Changing a nanobody against a Eubacteriales nucleotidyltransferase

The target is a predicted nucleotidyltransferase from Eubacteriales: MVQTNAVKENINKLINDLQKKNIRVSYIVLYGSHAKGRAGKDSDIDIAVISPDFGQNPLNDSKVVYKSIFNLDIEPNFDVKTFSLEEFEKNNHYFVKEIKRTGKKIYPSV

The starting nanobody, numbered sequentially along its chain, is: DVQLQASGGGSVQAGGSLRLSCVASQNIEDIQYMGWYRQVPGSQRERVALIRGSSTKKAGSVEGRFTISRDNAKNSIYLQMNNLKPEDSAVYYCRAALMGGYWGQGTQVTVSS

A model of the two together, with the target as the first chain:
């Protein structure tokens, strides 16, 4: 079972920091073993960050997100993937399909 | 994928020192950050120290005693552990973040009183 309060607090910090950097966040999806319940107490928390401002340079997109995680002192067990909004909506990447199949959209909150 | 090889653990008496090393399979200038974690059986891994470029962060319990550093030419980070205490005994793990998180195998540190 996912520890949603601590994860949600860290996600909100991340979103706020990215927005200060003019990066819009469309979705954040929790996926993998934590989305399906408990995989192990030491497993990384797998999240996907989807933004219309991502896609032109995936390495730089990843750098921006991990820089925010580091600077915000967020528990560094987040394993982050970044996708453009177009990539995520078009399902053109098999890994996106897996994230949609196994994941829980935790942002926006319903 | 990033492969991480940690070494330098061992047994020492309280007050002693050890230096841990972690070698990465990729250029560490491309890695977002690296760090050291430790784990006592039955507990979660706890963050000990992180490094990103020249910036470092350390747990309060090791402040003033441990120093994290990097050597880009050797694709390595180090943890210098001074004034070791029995409560520092744990398996120490190296972690790297790139386009995902990667863990090395642990190296055991045992501090006897």
């Amino acid at each position: 079972m996912v520890q949603t309060n601590a994860v949600k607090e860290n996600i909100n910090k991340l979103i706020n920091d990215l927005q200060k950097k003019n990066i819009r966040v469309s979705y954040i999806v929790l996926y993998g073993s934590h989305a399906k319940g408990r995989a192990g107490k030491d497993s990384d928390i797998d999240i996907a960050v989807i933004s219309p401002d991502f896609g032109q340079n995936p390495l730089n997109d990843s750098k921006v997100v991990y820089k925010s995680i580091f600077n915000l002192d967020i528990e560094p067990n987040f394993d982050v993937k970044t996708f453009s909004l177009e990539e995520f909506e078009k399902n053109n990447h098999y890994f996106v399909k897996e994230i949609k199949r196994t994941g829980k959209k935790i942002y926006p909150s319903v | 994928d990033v492969q991480l090889q940690a070494s330098g653990g061992g047994s020492v008496q309280a007050g002693g020192s050890l230096r841990l090393s972690c070698v990465a399979s990729q250029n560490i200038e491309d890695i977002q950050y690296m760090g050291w974690y430790r784990q006592v059986p039955g507990s979660q891994r706890e963050r000990v120290a992180l490094i990103r470029g020249s910036s470092t962060k350390k747990a309060g319990s090791v402040e003033g005693r441990f120093t994290i550093s990097r050597d880009n030419a050797k694709n390595s980070i180090y943890l210098q552990m001074n004034n070791l205490k029995p409560e520092d005994s744990a398996v120490y793990y190296c972690r790297a973040a790139l386009m995902g998180g990667y863990w090395g195998q642990g190296t055991q540190v045992t501090v006897s009183s």

All structures and binding outcomes here come from prediction, not measurement.

The binder's Arg95, in CDR3, forms a salt bridge with target Asp44 and hydrogen bonds to the Phe78 backbone, while the backbone of its Gly101 bonds to target Asp79. Is a mutant with phenylalanine in place of Arg95 and arginine in place of Gly101 deleterious to binding?

Result: No, it is predicted to be neutral, so the starting sequence remains the working design. Phe95 makes no steady contact, but Arg101 takes over the Asp44 salt bridge and lies against target Tyr66 and Asn77 through Asp79. One arginine probably compensates for the other.

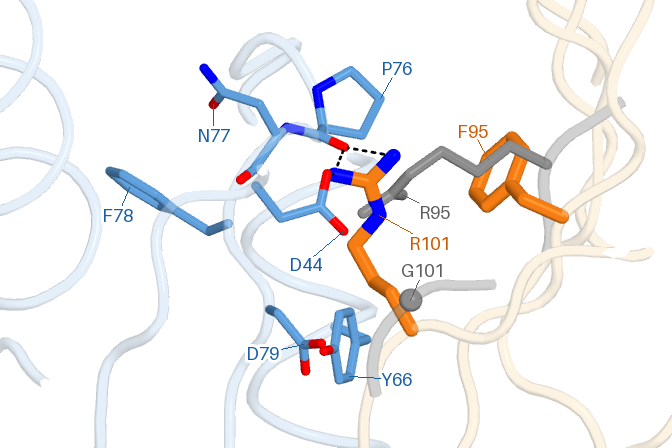
Arginine in place of Gly101 and phenylalanine in place of Arg95, with old side chains gray, new ones orange and target residues, including Asp44 and Asp79, blue. These views use one predicted model apiece and draw its polar contacts as dashes; only those that persist from model to model count as bonds in the text.

In CDR1, Gln32 rests on target Lys63 and Tyr66; in CDR2, Arg52 rests on target Lys67 and Phe70. Is binding enhanced by glutamate in place of both?

Result: No, predicted binding is essentially unaltered, and neither change is kept. Glu32 makes the same contacts, and Glu52 touches only Phe70. Neither forms a salt bridge with the lysines, which may be why opposite charge brings no gain.

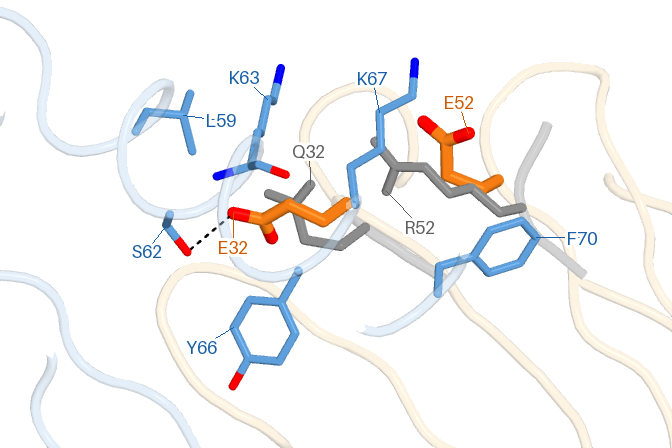
Glutamate in place of Gln32 and Arg52, with target Lys63, Tyr66, Lys67 and Phe70.

Leu98, in CDR3, makes a backbone hydrogen bond to target Ser62. If we introduced tyrosine in place of Leu98, should we expect the binder to improve?

Result: Yes, a large improvement is expected, and this becomes the working design. Tyr98 keeps the bond and also packs against target Leu59. The longer aromatic side chain probably covers hydrophobic surface that leucine leaves exposed.

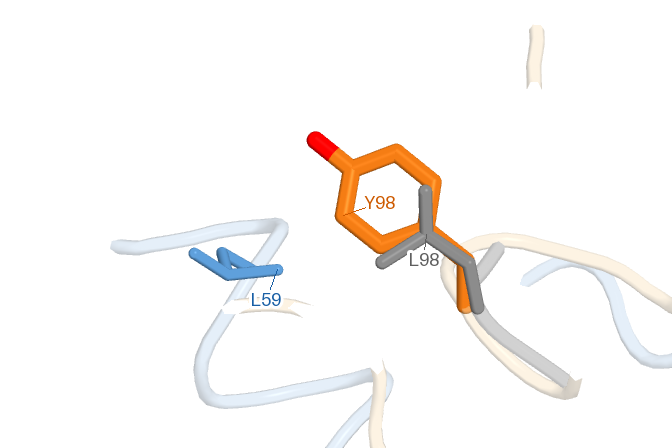
Tyrosine in place of Leu98, with target Leu59.

The binder's Lys57, in CDR2, forms a salt bridge with target Asp73, leans on Phe70 and bonds to its backbone. Gln32 touches target Lys63 and Tyr66, and the backbone of Gly100, in CDR3, bonds to Tyr66. With tyrosine in place of Gln32 and Gly100, and serine in place of Lys57, how does the mutant compare with the working design?

Result: It is predicted to bind far worse, with no reliable docked position, and is dropped. Serine cannot make the salt bridge, and a ring may not fit where glycine sits, but the three effects cannot be separated.

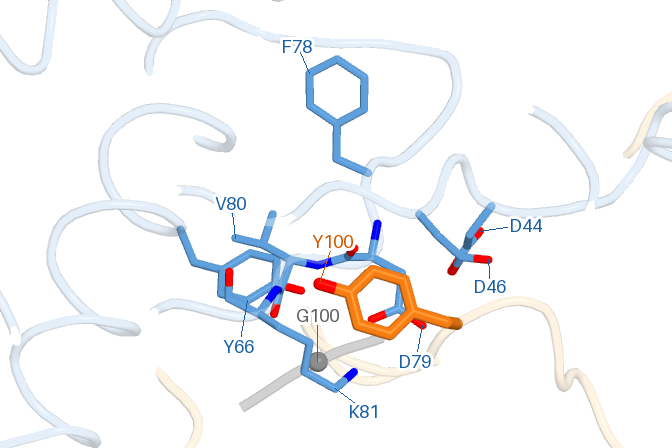
Tyrosine in place of Gly100, overlaid on the working design's pose, with target Tyr66, Asp79, Val80 and Lys81.

Ile51, in CDR2, only grazes target Phe70, whereas Lys57 holds both Phe70 and Asp73. What are alanine in place of Ile51 and asparagine in place of Lys57 likely to do to binding?

Result: They likely diminish it greatly, and the working design stands. The model finds no convincing pose. Asparagine lacks lysine's reach and charge, though shrinking Ile51 could also unsettle the nanobody's fold.

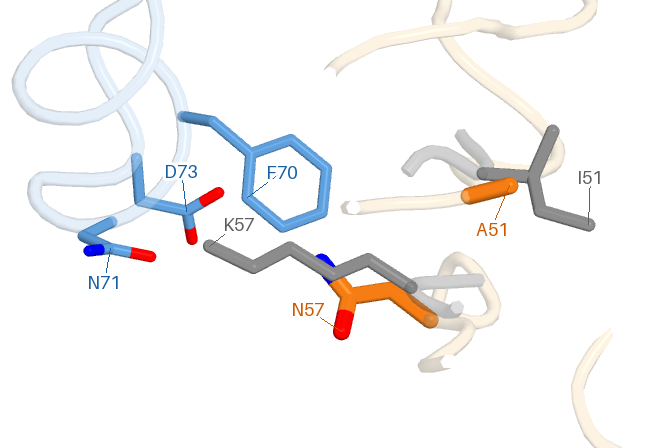
Asparagine in place of Lys57 and alanine in place of Ile51, overlaid on the working design's pose, with target Phe70, Asn71 and Asp73.

Leu50, also in CDR2, sits against target Phe70. Should I expect methionine in place of Leu50 to boost binding?

Result: No, expect a decline, so leucine stays. Met50 still meets Phe70, and the contacts do not explain the loss. Branched leucine may simply fit the ring better than flexible methionine.

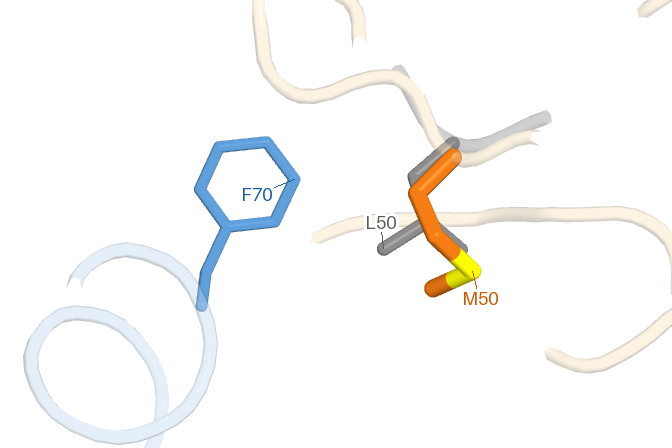
Methionine in place of Leu50, with target Phe70.

Ser55, in CDR2, touches target Phe70, and the Gly101 backbone now bonds to target Tyr66 and Asp79. Are isoleucine in place of Ser55 and alanine in place of Gly101 deleterious to binding?

Result: No, they are predicted to be advantageous, and both enter the working design. Ile55 offers Phe70 a more hydrophobic partner. Ala101 loses the Tyr66 bond here but keeps the one to Asp79 and adds packing against it. Either change, or both, could supply the gain.

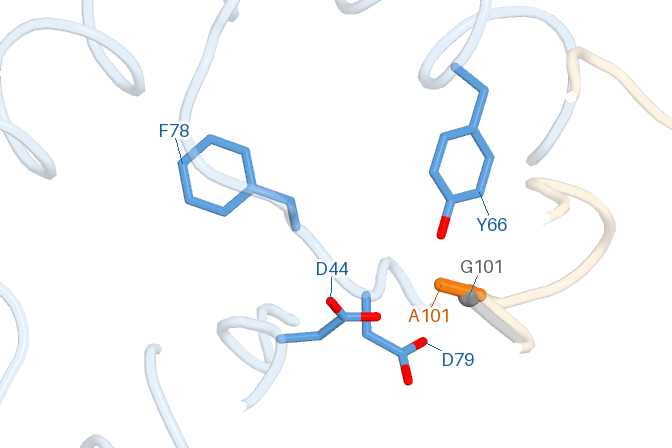
Alanine in place of Gly101, with target Asp44, Tyr66, Phe78 and Asp79.

Glu29, in CDR1, has no lasting contact with the target. Is binding enhanced by aspartate in place of Glu29?

Result: No, predicted binding is essentially unaltered, and the change is not adopted. Asp29 keeps the charge and likewise makes no steady contact.

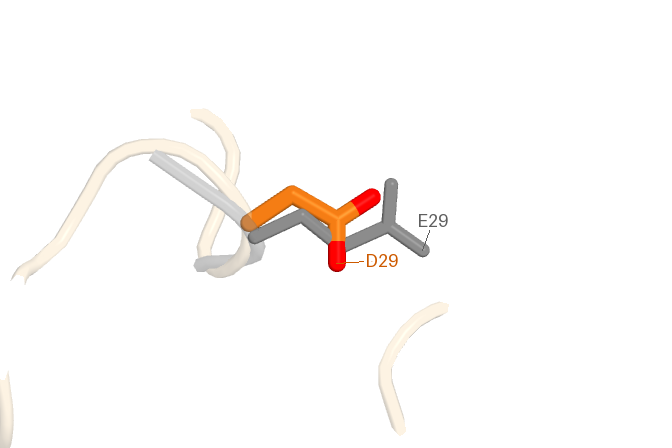
Aspartate in place of Glu29, with no target residue near enough to draw.

Gly53 and Ser54, in CDR2, make no steady target contact either. If we introduced aspartate in place of both, should we expect improvement?

Result: No, expect no meaningful change; the working design stays. Neither aspartate finds a partner, so the added charge probably faces solvent.

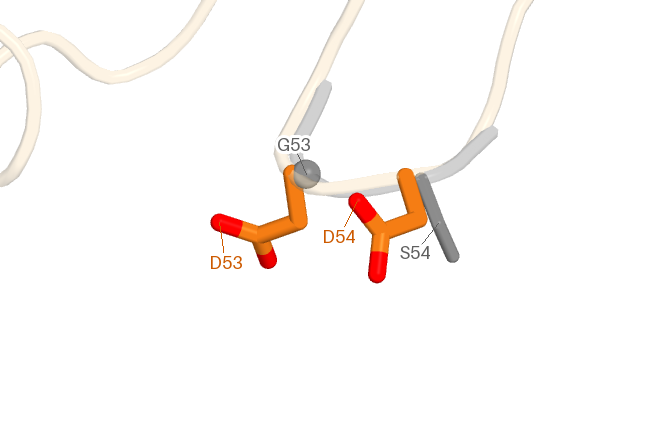
Aspartate in place of Gly53 and Ser54, with no target residue within drawing range.

The binder's Leu50 and Ile55 press on target Phe70, and its Tyr98 meets target Leu59 and Ser62. Following proline in place of Leu50, leucine in place of Ile55 and asparagine in place of Tyr98, how does the mutant compare with the working design?

Result: It is predicted to bind far worse, cannot be placed with confidence, and is discarded. Asparagine gives up the ring that covers Leu59, and proline may distort the strand at position 50. No single change can be blamed.

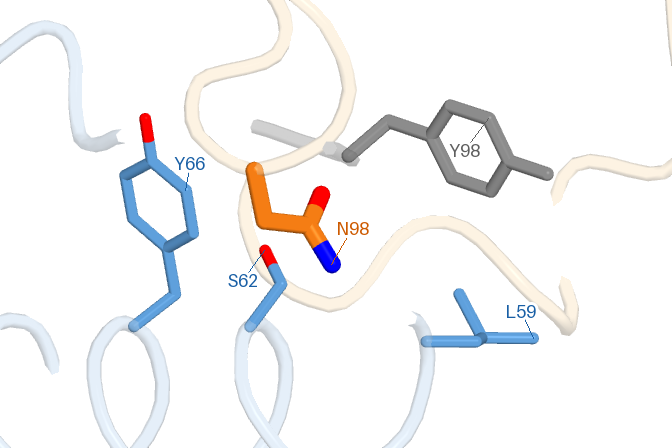
Asparagine in place of Tyr98, overlaid on the working design's pose, with target Leu59, Ser62 and Tyr66.

Tyr33, in CDR1, lies against target Tyr66 and Phe70. Arg95 engages target Asp44, Asn77 and Phe78, and Tyr98 covers target Leu59. What are phenylalanine in place of Tyr33, proline in place of Arg95 and lysine in place of Tyr98 likely to do to binding?

Result: They likely diminish it sharply, leaving no dependable pose, and none is kept. This time no new arginine replaces the Asp44 salt bridge, and Leu59 loses its aromatic partner. Those losses may hide any effect of the milder change at 33.

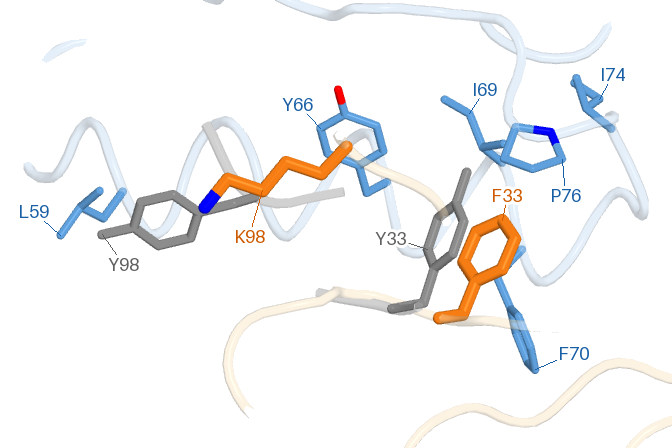
Phenylalanine in place of Tyr33 and lysine in place of Tyr98, with target Leu59, Tyr66 and Phe70.

In CDR3, Ala97 nestles against target Tyr66, and Met99 against target Pro58 and Leu59. Should I expect glutamate in place of Ala97 and valine in place of Met99 to boost binding?

Result: No, expect a steep decline; the docking becomes uncertain and the mutant is set aside. Glutamate may force bulk and charge against the ring, and valine may be too short for methionine's patch.

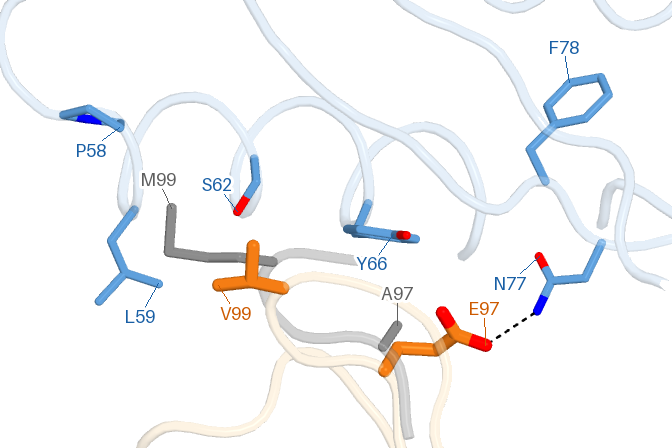
Valine in place of Met99 and glutamate in place of Ala97, with target Pro58, Leu59 and Tyr66.

Ile55 and Lys57 both touch target Phe70, and Lys57 also pairs with target Asp73. Are valine in place of Ile55 and serine in place of Lys57 deleterious to binding?

Result: Yes, they are predicted to be strongly deleterious, with no trustworthy pose, and are not kept. Position 55 tolerates even serine in earlier designs, so losing the lysine is the likelier cause.

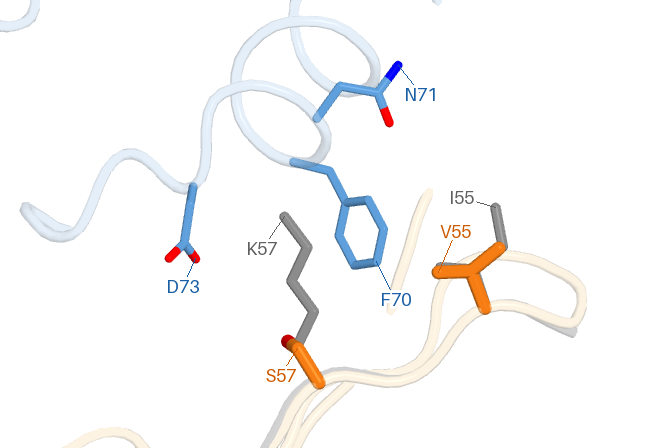
Serine in place of Lys57 and valine in place of Ile55, overlaid on the working design's pose, with target Phe70, Asn71 and Asp73.

Leu50 contacts target Phe70, and the Gly100 backbone bonds to target Tyr66. Is binding enhanced by glycine in place of Leu50 and alanine in place of Gly100?

Result: No, predicted binding is greatly diminished, and the working design holds. Gly50 hardly reaches Phe70, and Ala100 loses the bond, only brushing Tyr66 and Asp79 through Lys81. The binder also loses Gln32's contact with Tyr66 and framework contacts with target Lys41. A gap at 50, crowding at 100, or both may shift the fit.

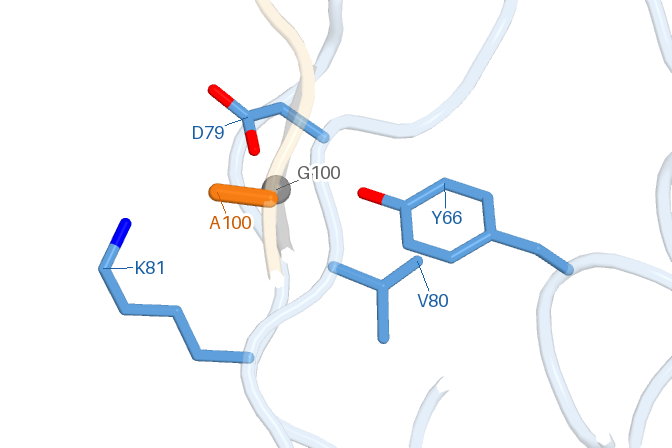
Alanine in place of Gly100, with target Tyr66, Asp79, Val80 and Lys81.

Gly53 stays clear of the target. If we introduced only aspartate in place of Gly53, should we expect improvement?

Result: No, expect no meaningful change, and glycine stays. Asp53 makes no steady contact, just as in the double aspartate mutant.

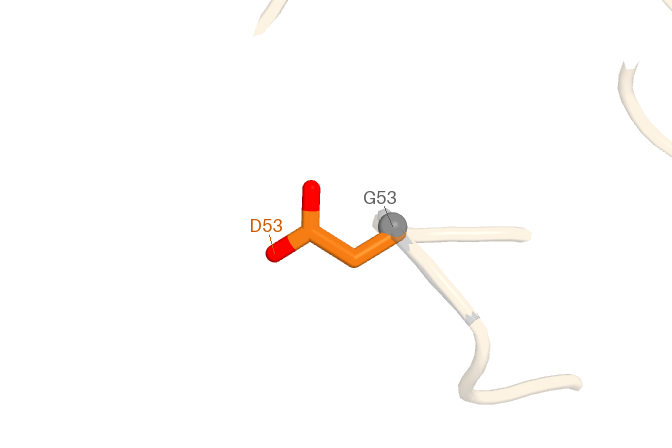
Aspartate in place of Gly53, with no target residue close enough to show.

Around target Phe70, Leu50 packs closely, Ile51 makes glancing contact, and Lys57 extends onward to target Asp73. With phenylalanine in place of Leu50, leucine in place of Ile51 and serine in place of Lys57, how does the mutant compare with the working design?

Result: It is predicted to bind far worse, has no settled pose, and is dropped. Every mutant lacking Lys57 fares this way, though each carries other changes too. Here the bulkier Phe50 may add crowding.

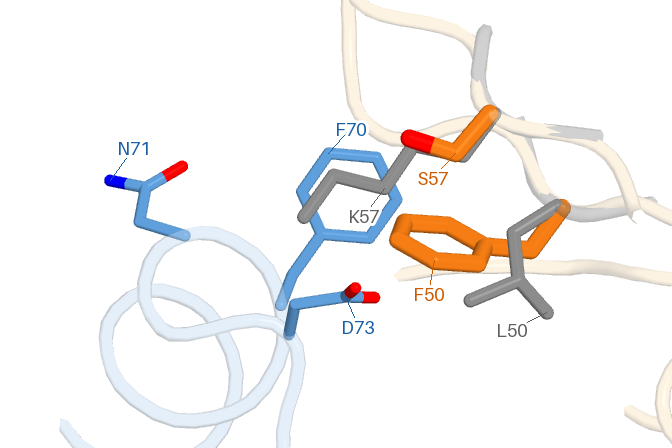
Serine in place of Lys57 and phenylalanine in place of Leu50, overlaid on the working design's pose, with target Phe70, Asn71 and Asp73.

Glu29 has no steady partner, Gln32 touches target Lys63 and Tyr66, and Arg52 touches target Phe70 while sitting close to the like charge of Lys67. What are aspartate in place of Glu29, alanine in place of Gln32 and serine in place of Arg52 likely to do to binding?

Result: They likely enhance it, and all three join the working design. Ser52 hydrogen bonds to Lys67 and still touches Phe70, while Ala32 keeps both contacts. Asp29 gains a backbone bond to Lys63, and the binder's Asp30 now meets target Leu59. Asp29 alone is neutral, as is the mutant that removes the positive charge with Glu52, so smaller side chains at 32 and 52 may matter by allowing a closer approach.

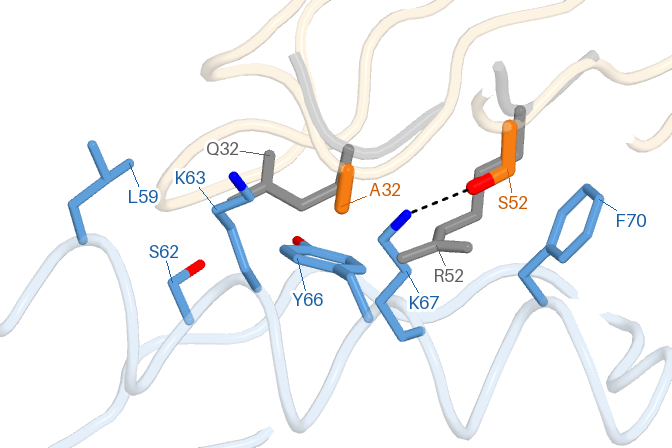
Alanine in place of Gln32 and serine in place of Arg52, with target Lys63, Tyr66, Lys67 and Phe70.

Ser54 still has no lasting target contact. Should I expect aspartate in place of Ser54 to boost binding?

Result: No, expect no change, and serine stays. Asp54 finds no partner, and Lys57 loses a bond to the target Asn71 backbone at no evident cost.

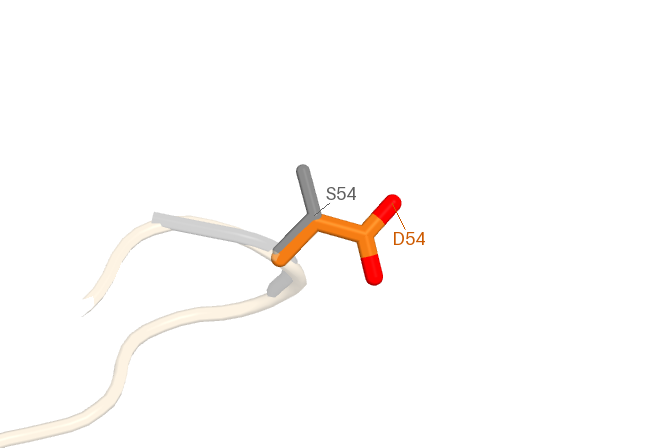
Aspartate in place of Ser54, with no target residue near enough to draw.

The best design carries Asp29, Ala32, Ser52, Ile55, Tyr98 and Ala101, has a confidently modelled interface, and is predicted to bind far better than the start: DVQLQASGGGSVQAGGSLRLSCVASQNIDDIAYMGWYRQVPGSQRERVALISGSITKKAGSVEGRFTISRDNAKNSIYLQMNNLKPEDSAVYYCRAAYMGAYWGQGTQVTVSS

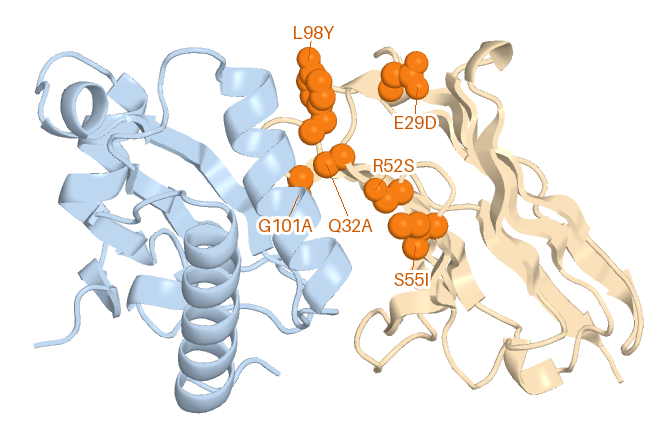
The whole final complex, with the target pale blue, the binder pale orange and side chains that differ from the start as orange spheres.

Against this target, the predictions favor covering the exposed hydrophobic residues of its helical face. Tyr98 on target Leu59 is the clearest single gain, with Met99 alongside on Pro58 and Leu59. Target Tyr66 is met by Tyr33 and small Ala97, and target Phe70 by Leu50 and Ile55, with leucine preferred to methionine at 50.

They also favor positive partners for the target's acidic loops: Lys57 for Asp73, supported by framework Arg47, and an arginine for Asp44, normally at 95. Near target Lys63 and Lys67, the best design uses small Ala32 and Ser52, while glutamates bring no gain. Gly100 and Ala101 let the CDR3 backbone bond to target Val80 and Asp79.

The predictions argue against shortening Lys57 or Met99, enlarging Gly100, charging position 97, losing the ring at 98, or placing proline at 50 or 95, although these warnings all come from combined changes. Aspartate at 53 or 54 is expected neither to help nor to harm.